Redesigning a minibinder for a chalcone isomerase domain protein

The target is a chalcone isomerase domain-containing protein from Pseudoalteromonas.

Target sequence: MYKRQGNYSAGTHPIKFKLTYLRDFEAKEIVKATNEQWEHLGKKGLADKYDSKLLSIWPDIKKGDSLTLITNEQGMSTFYHNDEKIGEINEPQFSSDFLAIWLDKKTSEPKLRKQLLGN

Starting binder: RERLGPFFVRDDDGDTVAAAIATLELDGVRRSMVAAFRKKNGPPRYVVARLDENGNPRVFDVTEAEYEAV

The two are predicted to dock like this:
Amino acid sequence: MYKRQGNYSAGTHPIKFKLTYLRDFEAKEIVKATNEQWEHLGKKGLADKYDSKLLSIWPDIKKGDSLTLITNEQGMSTFYHNDEKIGEINEPQFSSDFLAIWLDKKTSEPKLRKQLLGN
Amino acid sequence: RERLGPFFVRDDDGDTVAAAIATLELDGVRRSMVAAFRKKNGPPRYVVARLDENGNPRVFDVTEAEYEAV
């Protein structure tokens, strides 16, 4: 039996991570949800560090739209809205902290994390 | 009210519903999540959200057994 890819850790790159939305969201709602999940993970000070940048990059979302993060081998982040590049965050700690919301063992949804990682 | 994760929000009736469907591509392997949730307002309903073969989100009413099998 082949083992699943299961050993994700912070700093694993490259990664493509896509969120396909099921309703409309304002960008500020997505930033608020992101900060709430960082608080859940015990990650402090990230709102002060990233909120202005995220609000500058992220558009308001319509139902059916996607927001995609692609990281390069150095962990630098490029965001896409649908298929259009909308910005970069060239701090490898950002992609690790952002992806932790879904992929850290302490995620608020551990069953869905296991599905994404194949565990 | 219970705090929801990044995959779920509450709708106007206070039920938990999927907000987004995540897809992860890592080491050449692509996986999309299947979100299963139970709607509690009104008669009980079991719901699954996933992407179809074209990458479009689909939401289905399912049986309780199908919900539990996710």

All structures and outcomes here are computed predictions, and real binding may differ.

The first design makes the changes L26Q, R31Q, V34I and V70I. Binder Leu26 rests against target Thr12 and Ile15, and binder Arg31 against Leu116, Leu117 and Gly118. Val34's backbone hydrogen-bonds to target Gln115, which Val70 grazes. As modeled, the changes appear to impair binding. Gln26 only brushes its neighbors and Gln31 loses target Leu117, so thinner packing may be responsible.

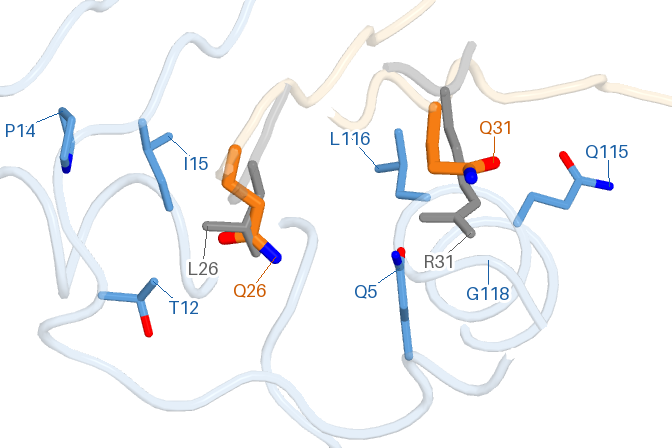
R31Q and L26Q near target Ile15 and Leu116, with old side chains gray, new ones orange and target residues blue. The close-ups each come from a single predicted structure, whose polar contacts are dashed; some don't hold up in repeat predictions, and the text doesn't count them.

Next come F7N and L26V. Binder Phe7, in a loop, touches target Trp102, Glu109 and Leu112, while Leu26 sits by Ile15. This variant is predicted to bind about as tightly as the starting binder, which remains the best design so far. Asn7 hydrogen-bonds to target Trp102 and Val26 meets Gly6, Tyr8 and Ile15, perhaps offsetting packing lost elsewhere.

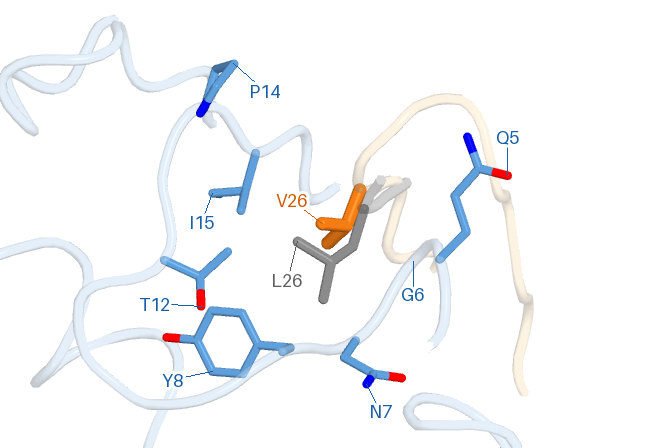
L26V beside target Gly6, Tyr8 and Ile15.

Another design combines P6S, A19V, T23V and V34T. Binder Pro6 lies against target Gln37 and Trp102, while the other three bond through their backbones to target Leu22, Lys18 and Gln115. With these in place, predicted binding is about the same. Ser6 makes little contact, but Val19 adds target Arg23 and all three backbone bonds survive.

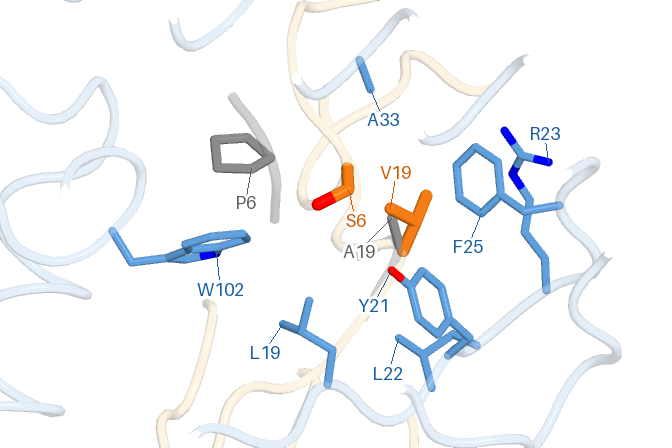
A19V and P6S near target Arg23, Phe25 and Trp102.

F7N and L26V return with I21V and T23S. Binder Ile21 and Thr23 pair backbone to backbone with target Thr20 and Lys18, and Ile21 also touches Leu22. The modeled changes appear to enhance binding, and all four are carried forward. Strand pairing holds, and binder Arg3 gains target His40. Since F7N and L26V together were neutral, the smaller side chains at 21 and 23 probably contribute, though neither adds a contact.

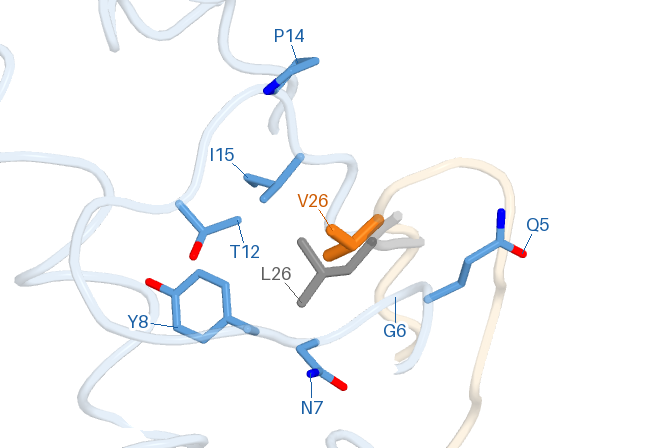
L26V with target Gly6, Tyr8 and Ile15.

The next changes are L4I, A18E, V21Q and V34L. Binder Leu4, Val21 and Val34 form backbone hydrogen bonds with target Gln37, Thr20 and Gln115, and Ala18 skims Leu22. This variant is expected to bind far less tightly than the best design so far. Ile4 loses its bond, and binder Arg3 lets go of target Glu36 and His40. A loosened loop may be the cause, though Gln21 and Leu34 also favor strands less than valine does.

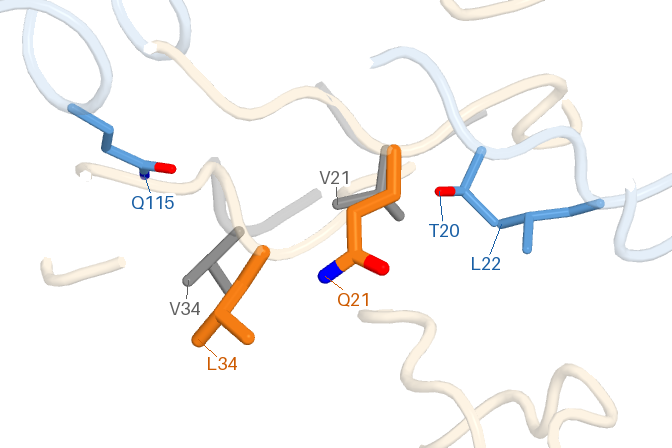
V21Q and V34L near target Thr20, Leu22 and Gln115.

Now consider R3T, A22V, S23Y and V70Q. Binder Arg3 hydrogen-bonds to target Glu36's backbone and touches His40, Ala22 nestles against Phe17 and Leu116, and the backbones of Ser23 and Val70 bond to Lys18 and Lys111. With these changes, predicted binding is much weaker. Val22 and Tyr23 add packing with target Leu19 and Lys18, but Thr3 and Gln70 lose their bonds, possibly freeing both ends of the binder.

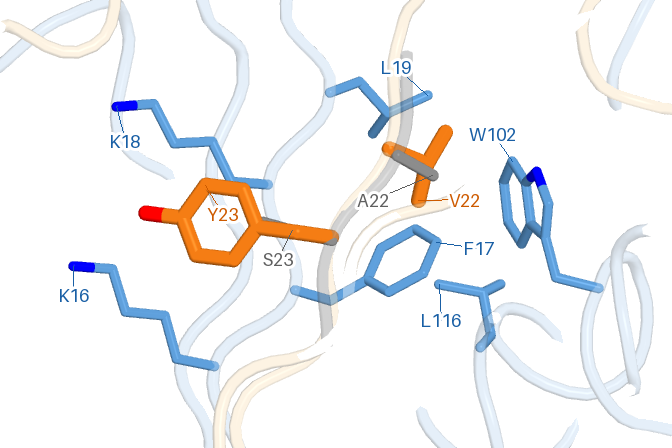
A22V and S23Y beside target Phe17, Lys18 and Leu19.

R3Q, S23V, V29W and R31L follow. Binder Arg3 and Ser23 hold target Glu36 and Lys18, Val29 touches Gln5 and Gly6, and Arg31 bonds to Gly6's backbone while lying along Leu116 to Gly118. In the model, the changes appear to impair binding severely. Gln3 and Val23 keep their bonds, but Trp29 shifts to target Lys3 and Arg4, and Leu31 loses Gly6 and Gly118. Releasing the target's N-terminal loop may outweigh removing Arg31's charge from beside target Arg4.

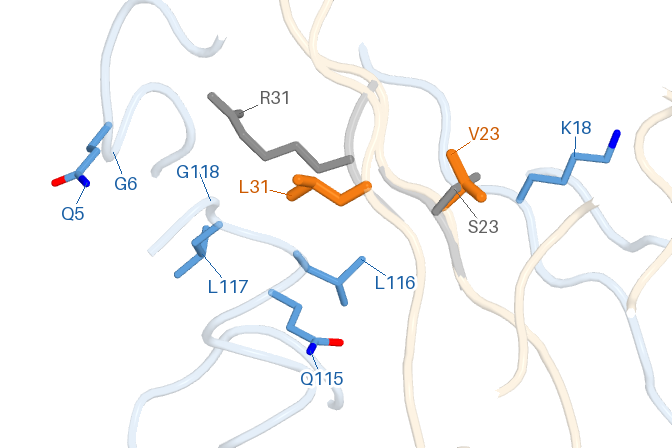
R31L and S23V near target Gly6, Lys18 and Leu116.

P6T and P57V replace two prolines. Binder Pro6 contacts target Gln37, Ile101, Trp102 and Glu109, and Pro57 covers Thr20 and Leu22. This variant is predicted to bind less tightly than the best design so far. Val57 keeps its partners, but Thr6 loses target Glu109 and binder Leu4 loses its bond to Gln37. Branched threonine may suit this loop poorly, since serine was tolerated earlier, though P57V could share the blame.

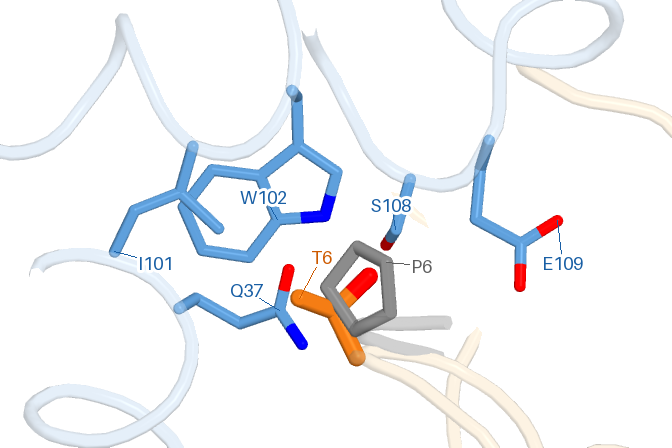
P6T among target Gln37, Ile101, Trp102 and Glu109.

Then come V21I and F60V. Binder Val21 pairs with target Thr20, while Phe60 has no lasting target contact. With both in place, predicted binding is stronger, and this becomes the best design so far. Ile21 regains target Leu22, and binder Asp27 bonds to Gly6's backbone. That may help, although Val60 could act indirectly through the binder's fold.

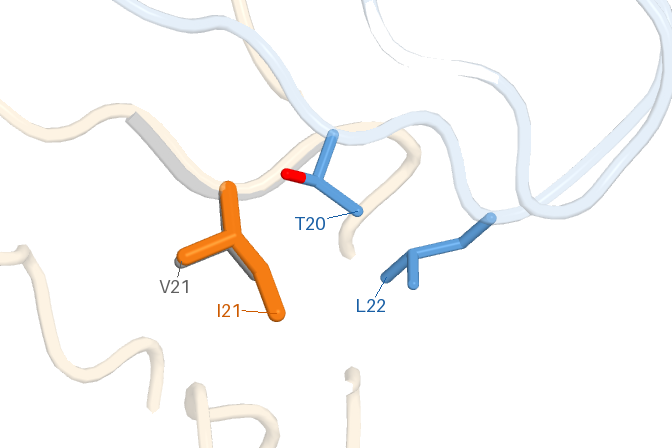
V21I next to target Thr20 and Leu22.

The following design carries L4V, V29N, R31A and V59A. Binder Leu4 bonds to target Gln37, Val29 meets Gln5 and Gly6, Arg31 bridges Gly6 and the target's C-terminal end, and Val59 touches Leu22. The modeled changes appear to weaken binding. Asn29 bonds to target Gln5 through its backbone, but Val4 and Ala59 lose contact and Ala31 keeps only Leu116. These shorter side chains probably leave too much uncovered.

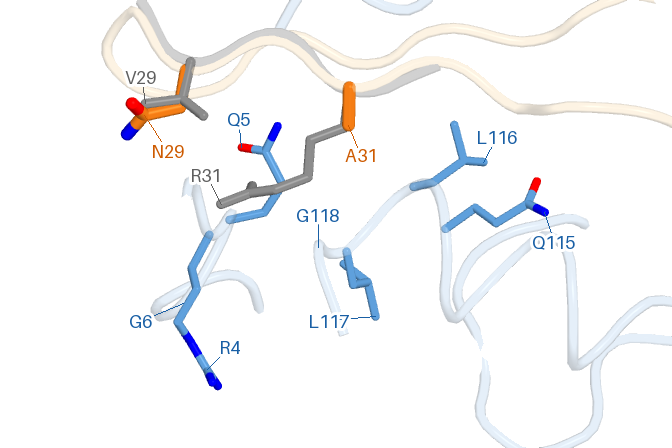
R31A and V29N near target Gln5, Gly6 and Leu116.

Next are I21V, V34I, A35V and G55D. Binder Ile21 engages target Thr20 and Leu22, Val34 bonds to Gln115, and Ala35 and Gly55 have no steady partners. This variant is expected to bind more tightly than the best design so far, and takes its place. Asp55 forms a salt bridge with target Lys18, Val35 grazes Leu112, and binder Met33 picks up Leu116. The charge pairing is a plausible but unisolated cause. Val21 gives up Leu22, so that contact seems dispensable.

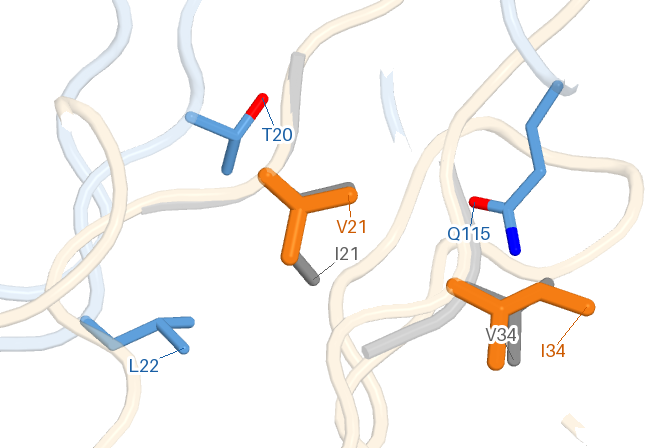
I21V and V34I by target Thr20, Leu22 and Gln115.

Another set is P6T, N7L, E25W and R31M. Binder Pro6 and Asn7 sit at target Trp102, Glu25 pairs with Lys16, and Arg31 bonds to the backbones of Gln5 and Gly6. With these changes, predicted binding is far weaker. Thr6 moves to target Tyr21 and Ile30, Leu7 cannot hydrogen-bond through its side chain, and Met31 touches only Leu117. Trp25's packing against target Lys16 and Lys18 apparently cannot compensate.

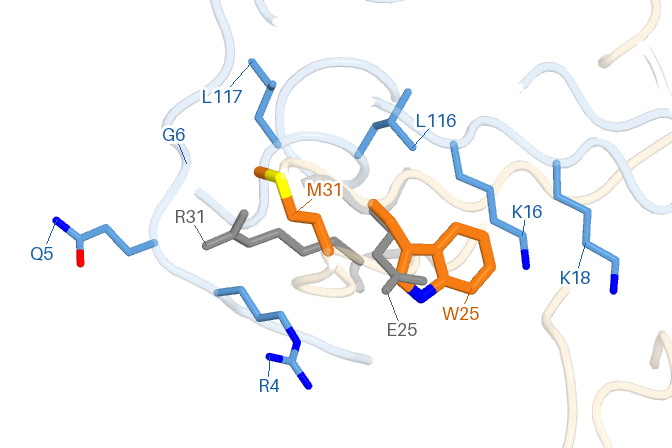
R31M and E25W near target Lys16, Lys18 and Leu117.

D27N and R31H come next. Binder Asp27 brushes target Gly6, while Arg31 links Gln5 and Gly6 with Leu116 to Gly118. As modeled, the pair appears to leave binding unaffected and is not kept. His31 loses the hydrogen bonds but still covers target Leu116, Leu117 and Gly118, suggesting that this coverage matters more.

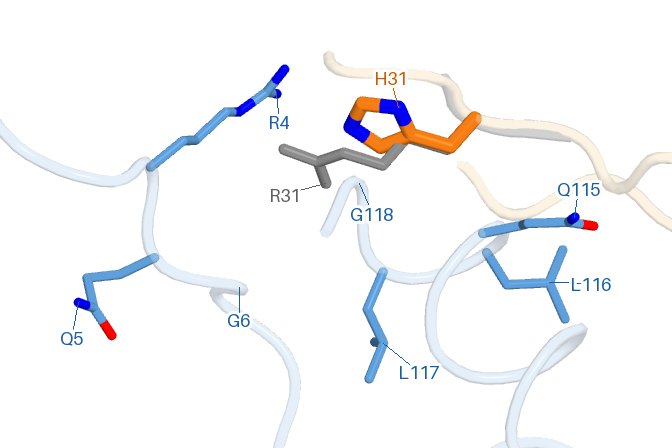
R31H beside target Leu116, Leu117 and Gly118.

I34S and V70H alter binder residues whose backbones bond to target Gln115 and Lys111. This variant is predicted to bind about as tightly as the best design so far, which stays. Both bonds persist, probably because they need no particular side chain.

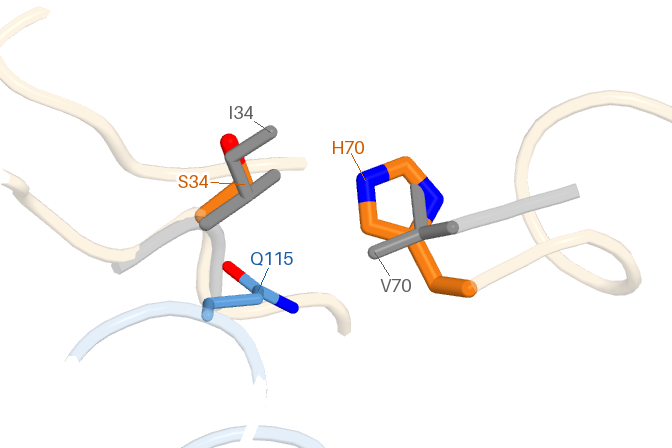
I34S and V70H, with target Gln115.

Now take G5A, L24M, R31V and P57R. Binder Gly5 skims target Gln37, Ser108 and Glu109, Leu24 rests on Tyr8 and Phe17, Arg31 spans both ends of the target, and Pro57 meets Thr20 and Leu22. With these in place, predicted binding is much weaker. The model cannot place the binder reliably, so contacts offer no explanation.

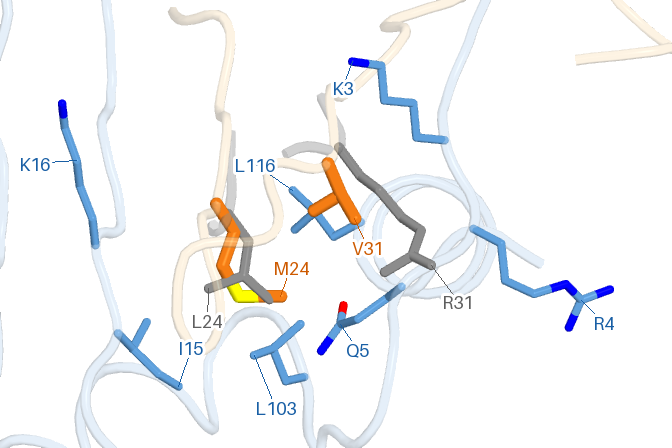
L24M and R31V near target Ile15, Leu103 and Leu116.

E25L, V26I, A49K and V70I form another design. Binder Glu25 pairs with target Lys16, Val26 touches Gly6, Tyr8 and Ile15, Ala49 grazes Leu22, and Val70 bonds to Lys111. The modeled changes appear to impair binding greatly. Lys49 reaches target Leu22, but Ile70 loses its bond, Ile26 keeps only Ile15, and binder Val29 leaves Gln5 and Gly6. Losing the target's N-terminal loop, and a negative charge near its Lys16, may both hurt.

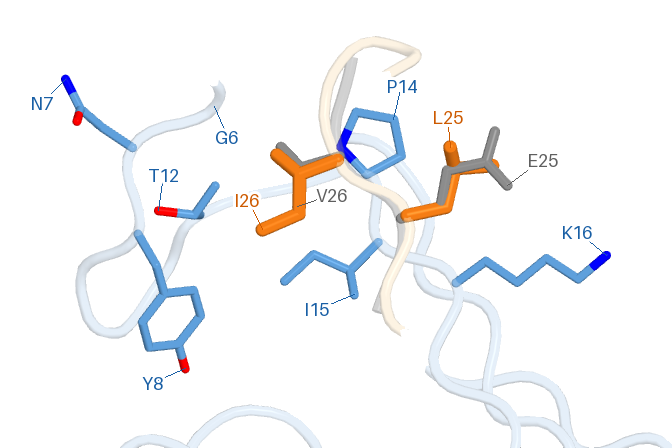
V26I and E25L near target Tyr8, Ile15 and Lys16.

The best design overall carries F7N, I21V, T23S, L26V, V34I, A35V, G55D and F60V. It is predicted to bind far better than the starting binder, with a confidently modeled interface.

Final binder: RERLGPNFVRDDDGDTVAAAVASLEVDGVRRSMIVAFRKKNGPPRYVVARLDENDNPRVVDVTEAEYEAV

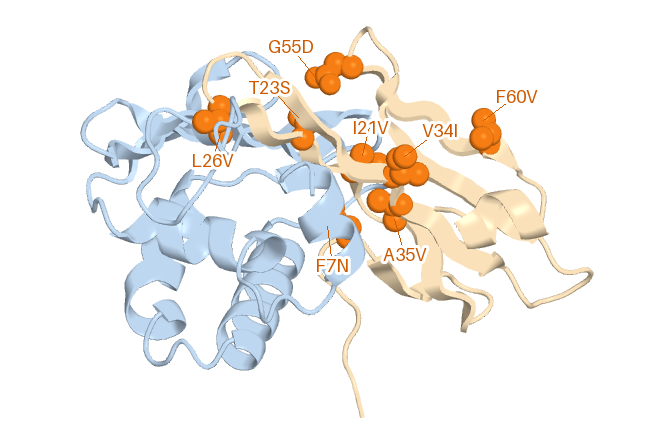
The final complex, with the target pale blue, the binder pale orange and changed side chains as orange spheres.

The predictions favor a binder that pairs its residues 19, 21, 23 and 25 with the backbone of target Leu22, Thr20, Lys18 and Lys16. Valine or isoleucine suits position 21, and serine suits 23. Nonpolar binder residues Phe8, Ala22, Leu24 and Met33 cover target Phe17, Leu112 and Leu116, while Pro57 and Val59 cover Leu22. Acidic Glu25 and Asp55 complement the target's lysines. Binder position 34 is permissive.

Around that core, the model prefers binder Pro6 and hydrogen-bonding Asn7 at target Trp102, Arg3 by Glu36, and compact valines at 26 and 29 against the target's N-terminal loop. Position 31 does best with arginine or histidine covering target Leu116 to Gly118. Although these changes always came with others, the predictions argue against aliphatic residues or glutamine at 31, threonine at 6, large hydrophobic residues at 25, and replacing Arg3 or Leu4.